The starting design was a 90-residue helical minibinder against the putative hemerythrin-like protein CA_C0069 from Eubacteriales. All structures and binding outcomes described here were computed, and none was measured.

Target sequence: MISWETQYELGIKSIDDQHKELVNIINKMAALLIEAKQGVDIYDEVATVINDLKKYTIYHFKYEENLFDQYSYEYKDTHKAEHDKLVSDIEELDLSSFDEDQIKHTNDLLKFLITWLFKHISGSDFLYRDLLKGYNVQ

Starting binder sequence: SEKRIRLIIDDIEDLIEILEEQYEEMKENGNSGIGALKQNIKVKAPFFLGLGEKELAKIAKEVAKNINLESIAELIDILKERKEELEEEL

Predicted complex (target, then binder):
Amino acid sequence: MISWETQYELGIKSIDDQHKELVNIINKMAALLIEAKQGVDIYDEVATVINDLKKYTIYHFKYEENLFDQYSYEYKDTHKAEHDKLVSDIEELDLSSFDEDQIKHTNDLLKFLITWLFKHISGSDFLYRDLLKGYNVQ
Amino acid sequence: SEKRIRLIIDDIEDLIEILEEQYEEMKENGNSGIGALKQNIKVKAPFFLGLGEKELAKIAKEVAKNINLESIAELIDILKERKEELEEEL
Repeated sequence: MISWETQYELGIKSIDDQHKELVNIINKMAALLIEAKQGVDIYDEVATVINDLKKYTIYHFKYEENLFDQYSYEYKDTHKAEHDKLVSDIEELDLSSFDEDQIKHTNDLLKFLITWLFKHISGSDFLYRDLLKGYNVQ
Repeated sequence: SEKRIRLIIDDIEDLIEILEEQYEEMKENGNSGIGALKQNIKVKAPFFLGLGEKELAKIAKEVAKNINLESIAELIDILKERKEELEEEL
């Protein structure tokens, strides 16, 4: 399973807790993939996890973007563009293709999400860290 | 079974691709992307374990703890060797 490590923490509790929840949702998908490799039909469960991921991702991105507006973060437009692209990619997922090959499509999505999330946290999210910590955001 | 062996081979190939890409990035750009690589390796360990590949799972966990050019290259070599062994069983 993927794990949260202190090197990913921005030091902003609300955001760090939300990042941990995204990791938790991704780990649910990883657990389903293990079951699928053992022959379990995971279609309904993976569809539920994808929906939970989409909802929580939208919530988390709106939470960050509201802070960018409140504190006039200089790179808010670039950061929002990264958010909008991920949301669009998740919304465009074709669940019928998952029914055709659950292992392949779940594995491809899992790899994409892990790579995107940890690059985004350690890169783009760290750029706003000092601004928000300067305003004592919790 | 043949299906089980093919699933293991698929996971090996996925991990080799990720490791080779990161190896080349580290040669040119240093430690960029190590965090994502660590997590991709860590997710493969329980996949290997669930398919009966206890030694690959152990080695993947060890490499995730200390990622560098040497440990990446060693894991690639181990994965390629294990893949060849598994292909002989098909």

The binder met the target with its first two helices. Along helix 1, Leu7 and Ile18 lay against target Ile103 and Lys111, while Asp11 and Asp14 paired with target Lys37 and Lys111. On helix 2, Lys38, Gln39 and Lys42 engaged the target's N-terminal segment. Binder Asn40 and Val43 rested on target Ile114, and binder Phe47 sat against target Leu33, Ile34 and Lys37. This design was the first reference, meaning the best design so far, from which each candidate was made and against which it was judged.

## Candidate 1: D14A/E84A

Binder Asp14, on helix 1, hydrogen-bonded to target Asn107 and formed a salt bridge with target Lys111. Binder Glu84, on helix 4, had no lasting contact. Changing both to alanine was predicted to improve binding, and this became the reference.

Ala14 only grazed target Asn107, and Ala84 stayed out of the interface. The contacts did not explain the gain, which could not be assigned to either change alone.

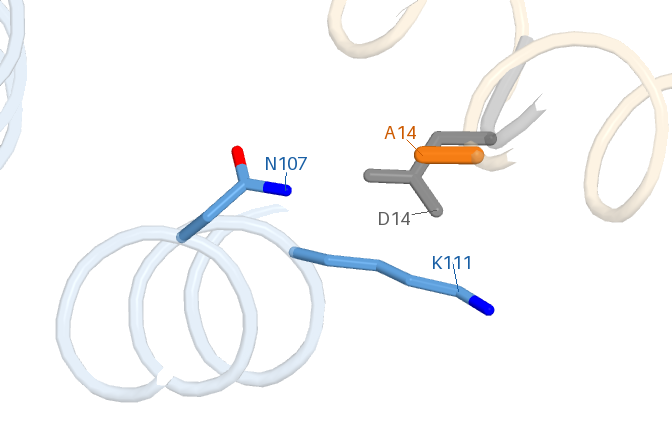
D14A beside target Asn107 and Lys111, with the old side chain gray, the new one orange and target residues blue. Each close-up shows one of several predicted models, with close polar atoms joined by dashes; the description keeps to bonds found in a majority of the models.

## Candidate 2: L7W/A14L

Two helix 1 side chains were enlarged: Leu7, which lay against target Lys37 and Ile103, and Ala14, which brushed target Asn107. The predicted effect was strongly negative, so the reference stood.

Trp7 kept the same partners, Leu14 settled against target Asn107, and binder Asp11 gained a hydrogen bond to that asparagine. The added bulk may have fitted poorly, but the contacts showed no clear cause.

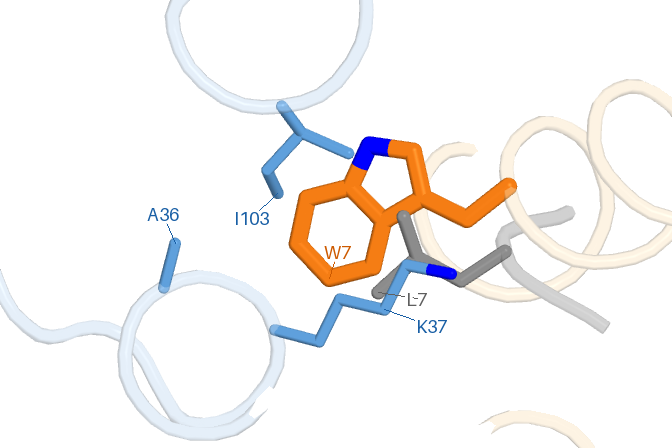
L7W with target Ala36, Lys37 and Ile103.

## Candidate 3: Q39E/N40H

On helix 2, Gln39 lay against target Ile2 and Phe118 and hydrogen-bonded to target Tyr8 and the Ser3 backbone. Its neighbor Asn40 touched target Ile114 and hydrogen-bonded to target Thr115. The calculation strongly disfavored the pair of changes, and both were dropped.

The binder could no longer be placed reliably on the target. Glutamate lacks glutamine's side-chain hydrogen-bond donor, and histidine is larger than asparagine, so either could have disturbed this polar cluster.

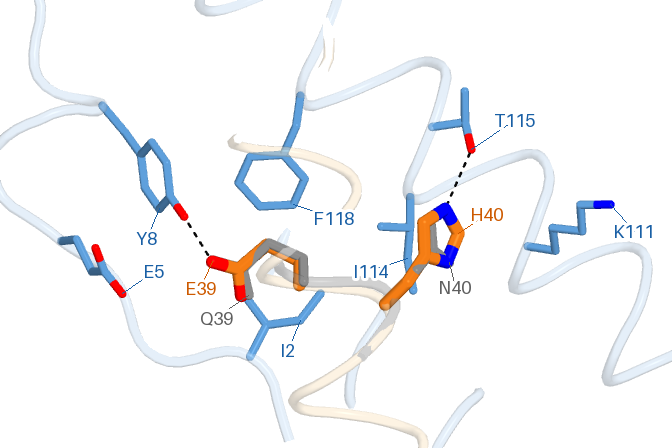
Q39E/N40H among target Ile2, Glu5, Tyr8, Ile114, Thr115 and Phe118.

## Candidate 4: A14N/G33M/G50S

Ala14 on helix 1 and Gly33 and Gly50 on helix 2 made only glancing contact with target Asn107, Lys119 and Gln38, respectively. The predicted effect of replacing them was positive, and all three changes were carried forward.

Asn14 still scarcely reached target Asn107, but Met33 lay against target Lys119, and Ser50 made a backbone hydrogen bond with target Gln38. Elsewhere, binder Gln22 gained a hydrogen bond to target Thr115, and binder Val43 and Phe47 picked up target Ile2 and Ala30. Binder Lys42 lost its salt bridge to target Glu5. Firmer contact toward both ends of helix 2 plausibly helped, although no change was tested alone.

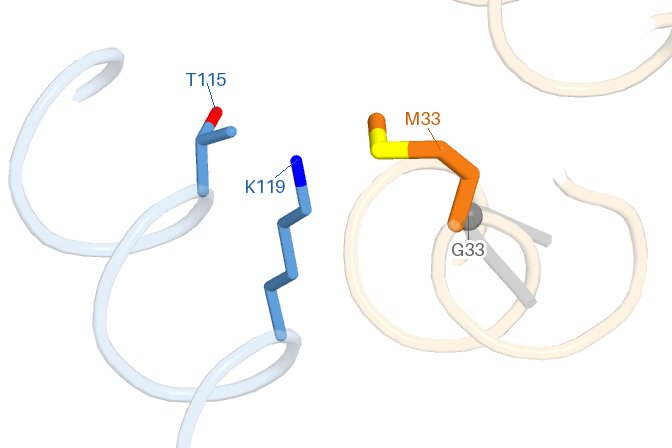
G33M with target Thr115 and Lys119.

## Candidate 5: K3R/N40H

Lys3, on helix 1, had no persistent target partner, whereas binder Asn40 touched target Ile114 and hydrogen-bonded to target Thr115. The candidate was predicted to impair binding severely and was set aside.

No dependable bound arrangement emerged. Since K3R was a conservative change outside the interface, suspicion fell on N40H, which was shared with candidate 3.

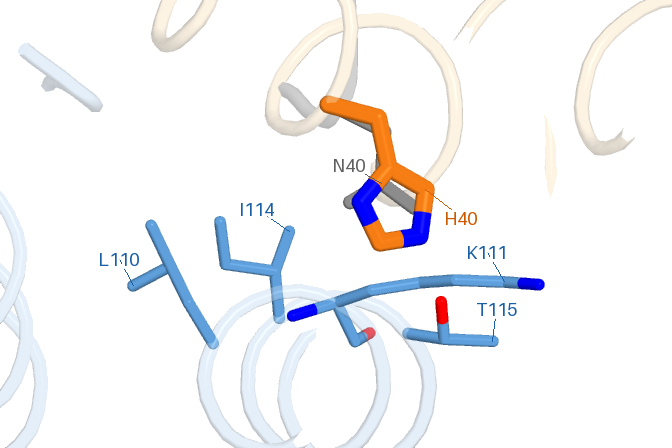
N40H laid onto the earlier design's pose, with target Leu110, Lys111, Ile114 and Thr115.

## Candidate 6: F47P

Phe47, on helix 2, covered a hydrophobic patch formed by target Ala30, Leu33, Ile34 and Leu110. Proline here was heavily disfavored by the calculation, and phenylalanine stayed.

Pro47 merely skimmed target Ile34 and Lys37, and binder Leu51 lost contact with that lysine. Removing the aromatic ring probably left the patch uncovered. Proline, which has no backbone NH, may also have distorted the helix.

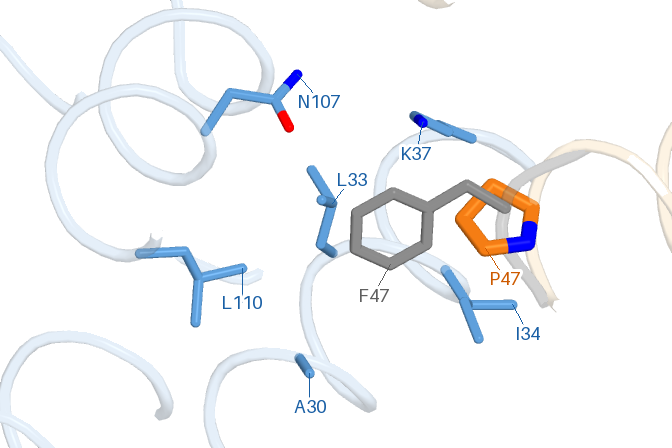
F47P with target Ala30, Leu33, Ile34, Lys37 and Leu110.

## Candidate 7: K44Y

Lys44, on helix 2, hydrogen-bonded to target Asn107. Tyrosine in its place was predicted to improve binding and entered the reference.

Tyr44 bonded to the same asparagine, so the contacts alone did not account for the gain, though it belonged to this single change. A stiffer, neutral side chain may have made the bond at lower cost than a flexible, charged one on a target face bearing several lysines.

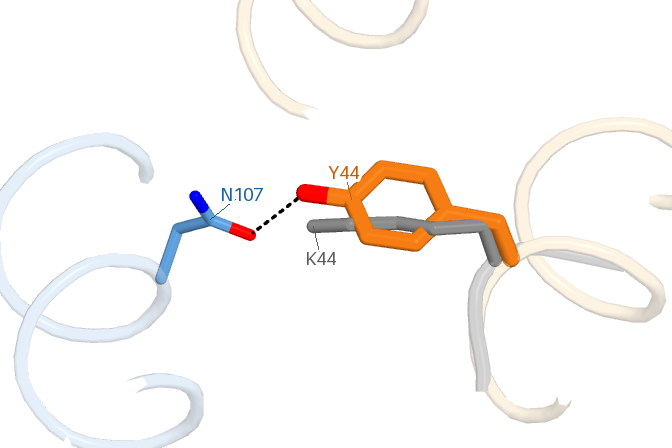
K44Y beside target Asn107.

## Candidate 8: S71T

Ser71 sat on helix 4 without any sustained target contact. The predicted effect of threonine was essentially neutral, and the reference was kept.

Thr71 did not engage the target either, which likely explained why an extra methyl group mattered so little.

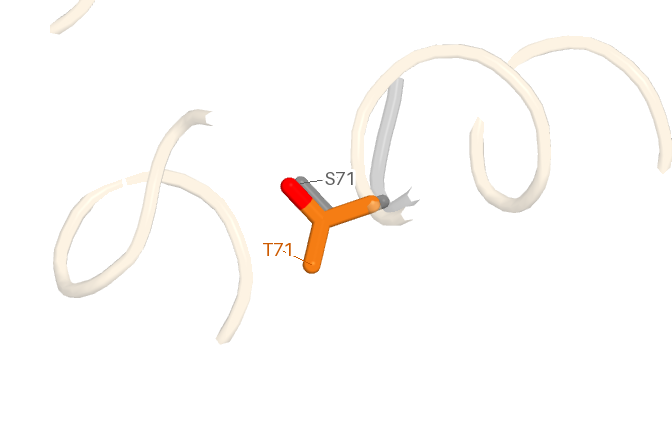
S71T, with no target residue near enough to be drawn.

## Candidate 9: F47Y/S50A/L51A

Late in helix 2, Phe47 rested on target Leu33, Ile34 and Leu110, Ser50 made a backbone hydrogen bond with target Gln38, and Leu51 leaned on target Lys37. Together the changes had a large negative predicted effect, and none was retained.

Tyr47 kept target Leu33 and Ile34 but lost Leu110. Binder Ala50 only brushed target Ile34, and binder Ala51 had no stable partner. Further along, binder Val43 lost target Ile2 and Ile114, and binder Ser32 lost target Ser122. A hydroxyl on a nonpolar patch, combined with smaller neighbors, may have loosened the whole helix.

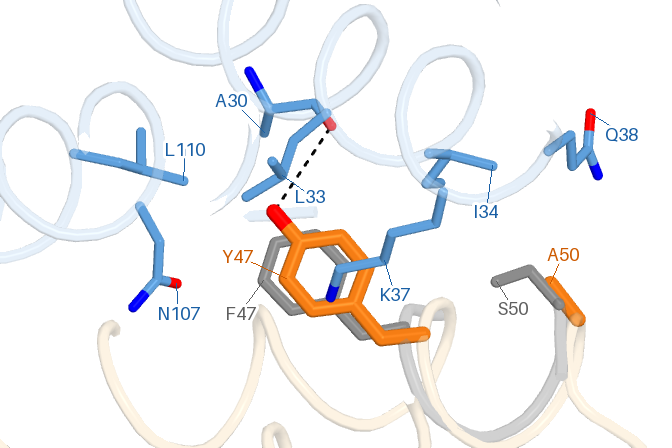
F47Y/S50A with target Leu33, Ile34, Lys37, Gln38 and Leu110.

## Candidate 10: D11E/I18L/F47Y

On helix 1, Asp11 formed a salt bridge with target Lys37, and Ile18 lay along target Lys111. Binder Phe47 covered target Leu33, Ile34 and Leu110. The calculation strongly disfavored the combination, leaving the reference in place.

Glu11 and Leu18 preserved their predecessors' contacts, but Tyr47 left the hydrophobic patch for target Lys37. Binder Val43 traded target Ile2 for Leu110, while binder Leu7 and Ser32 lost target Lys37 and Ser122. As in candidate 9, the tyrosine hydroxyl was a plausible cause, though it was not isolated.

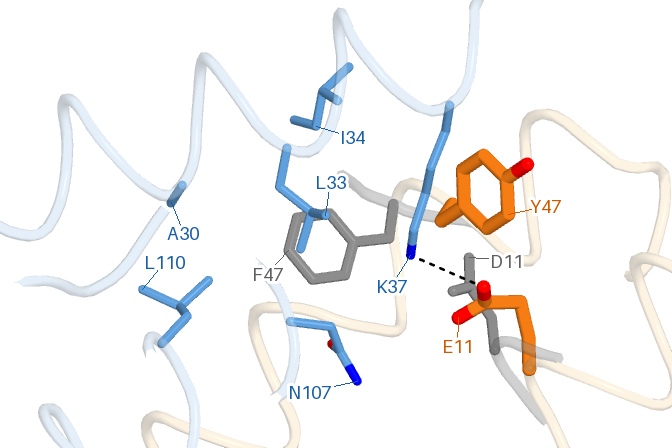
D11E/F47Y with target Leu33, Ile34, Lys37, Asn107 and Leu110.

## Candidate 11: K38R/N40L/V43L

On helix 2, Lys38 paired with target Glu5, Asn40 engaged target Ile114 and Thr115, and Val43 touched target Ile2 and Ile114. The changes were predicted to impair binding and were not adopted.

Arg38 only grazed target Glu5, Gln7 and Tyr8, and binder Lys42 took over the salt bridge. Binder Leu40 lay against target Lys111 and Ile114 without the hydrogen bond to Thr115, and binder Leu43 kept only target Ile114. Binder Gln22, Glu25 and Ser32 lost target Thr115, Lys119 and Ser122, respectively. Extra hydrophobic bulk apparently did not make up for the lost interactions.

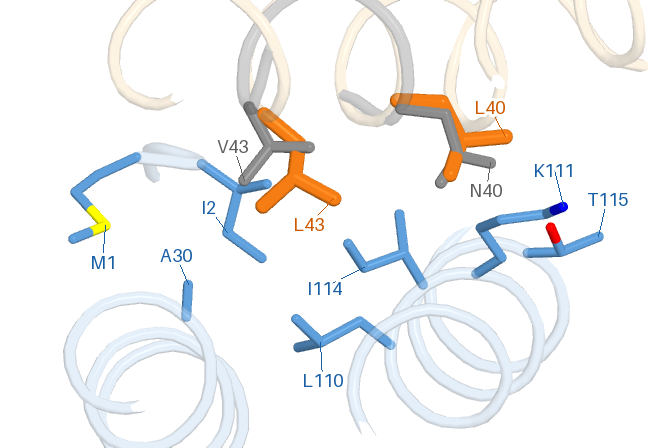
N40L/V43L with target Ile2, Leu110, Lys111, Ile114 and Thr115.

## Candidate 12: D11L/N40L/K42M

Nonpolar side chains replaced binder Asp11, which paired with target Lys37, and binder Asn40 and Lys42, which hydrogen-bonded to target Thr115 and Ser3. The predicted effect was sharply negative, and the reference remained.

The model gave no trustworthy placement for the binder. Stripping polar partners from both interface helices at once probably removed interactions that set its orientation.

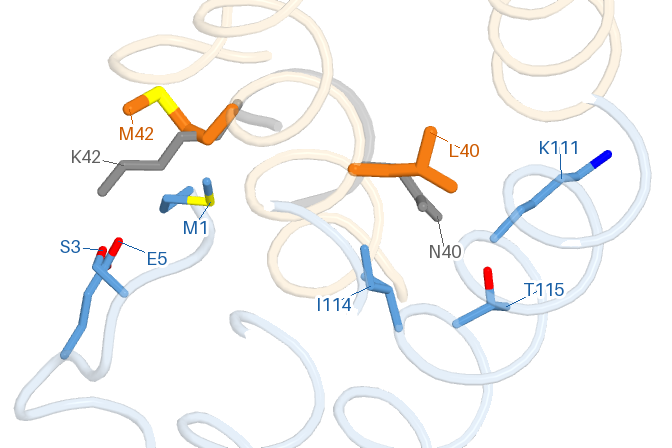
N40L/K42M laid onto the earlier design's pose, with target Ser3, Glu5, Lys111, Ile114 and Thr115.

## Candidate 13: I8T/Q39E/N40H

The pair from candidate 3 was tried on the current reference, along with a change at Ile8, a helix 1 residue with no regular target contact. Binder Gln39 now hydrogen-bonded to target Glu5 as well as Tyr8 and the Ser3 backbone, and binder Asn40 still engaged target Ile114 and Thr115. The candidate was disfavored by the calculation and discarded.

This time a bound arrangement was obtained. His40 touched target Lys111 and Ile114 and kept the bond to Thr115, so histidine could be accommodated. Binder Glu39 retained its packing and the bond to target Tyr8, but lost those to target Ser3 and Glu5 and brought its negative charge close to the latter. Binder Lys42 gained a salt bridge to target Glu5, while binder Gln22 and Ala36 lost target Thr115 and binder Ser32 lost target Ser122. Both charge repulsion and adjustment around the histidine may have contributed.

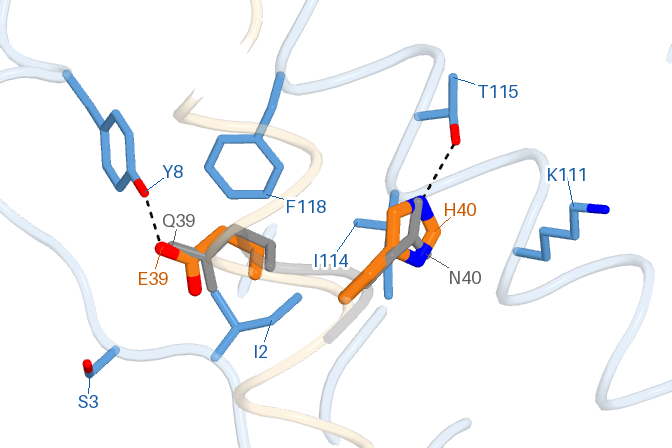
Q39E/N40H with target Ile2, Ser3, Tyr8, Ile114, Thr115 and Phe118.

## Candidate 14: L7A/A36Q

Leu7 on helix 1 rested against target Lys37, and Ala36 on helix 2 against target Thr115. Shrinking the first and enlarging the second was predicted to impair binding greatly, so neither change was kept.

Ala7 fell out of contact, and Gln36 reached target Phe118 and Lys119 instead of Thr115. Binder Glu25, Ser32 and Leu51 lost target Lys119, Ser122 and Lys37, respectively. Glutamine may have crowded a close approach between helices, although the loss of the leucine could also have been responsible.

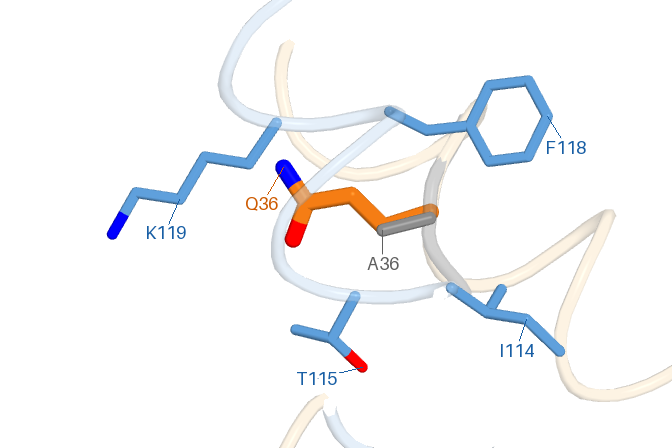
A36Q with target Ile114, Thr115, Phe118 and Lys119.

## Candidate 15: E89M

Glu89, on helix 4, had no consistent contact with the target. Methionine left predicted binding about unchanged and was not carried forward.

Met89 also stayed out of the interface. Binder Ser32 and Leu51 lost their contacts with target Ser122 and Lys37, suggesting that these contributed little by themselves.

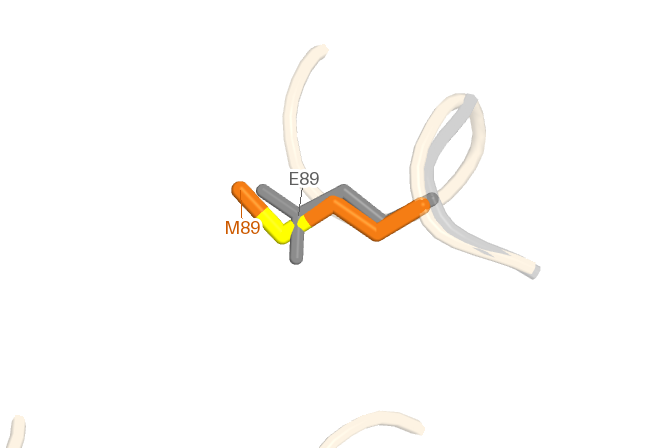
E89M, with no target residue within drawing distance.

## Candidate 16: Q39L

Binder Gln39 lay against target Ile2 and Phe118 while hydrogen-bonding to target Glu5, Tyr8 and the Ser3 backbone. The calculation strongly disfavored leucine, and glutamine was retained.

Leu39 fitted against target Ile2, Tyr8 and Phe118, and binder Lys42 gained a salt bridge to target Glu5, but the amide's hydrogen bonds were gone. This single change suggested that packing alone was insufficient here.

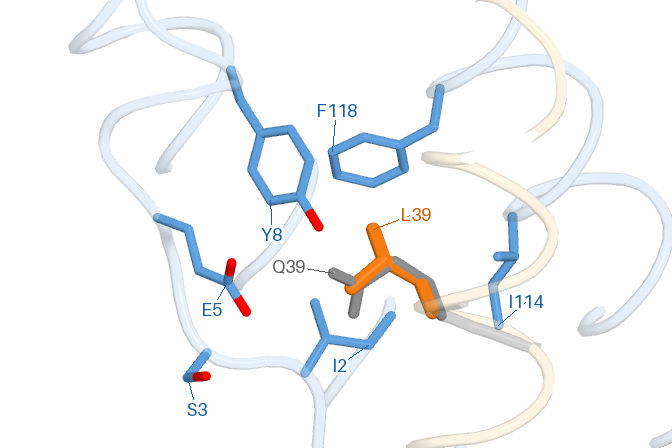
Q39L with target Ile2, Ser3, Glu5, Tyr8 and Phe118.

## The final design

The best design was candidate 7, which carried D14N/G33M/K44Y/G50S/E84A relative to the start. It was predicted to bind far better than the starting design, and its interface was modelled with confidence.

Final binder sequence: SEKRIRLIIDDIENLIEILEEQYEEMKENGNSMIGALKQNIKVYAPFFLSLGEKELAKIAKEVAKNINLESIAELIDILKERKAELEEEL

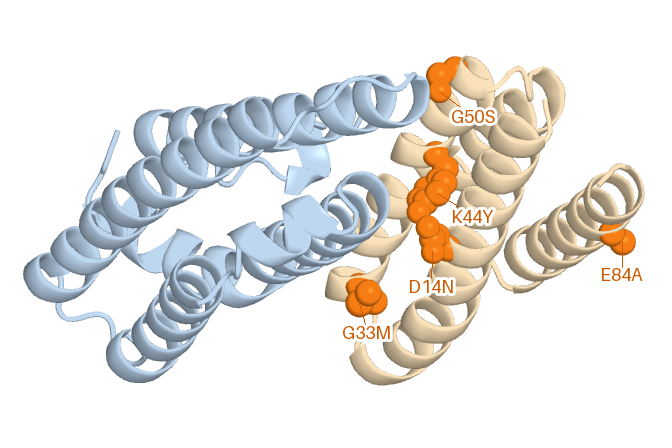
The whole final complex, with the target pale blue, the binder pale orange and side chains that differ from the start as orange spheres.

## What the target wants from a binder

The predictions favored an interface carried by binder helix 2. Position 39 was best served by glutamine, a neutral amide that both packed and hydrogen-bonded at the target's N-terminal segment. Position 47 suited phenylalanine, a nonpolar ring over target Leu33, Ile34 and Leu110, and position 44 favored tyrosine over lysine opposite target Asn107. Single changes supported each of these preferences.

Combined changes gave weaker support for binder Asn40 at target Thr115, compact binder Ala36 and Val43, and binder Met33 and Ser50 toward the helix ends. On helix 1, the favored design met the target's lysines with the nonpolar Leu7 and Ile18 and the acidic Asp11, Glu21 and Glu25, while binder Gln22 bonded to target Thr115. Changes made alone on helix 4 had little predicted effect.

The predictions argued against proline at binder position 47 and leucine at 39. With less certainty about individual causes, they also disfavored tyrosine at 47, a negative charge at 39 beside target Glu5, histidine or leucine at 40, extra bulk at 36, tryptophan or alanine at 7, and trading several polar contacts for hydrophobic ones.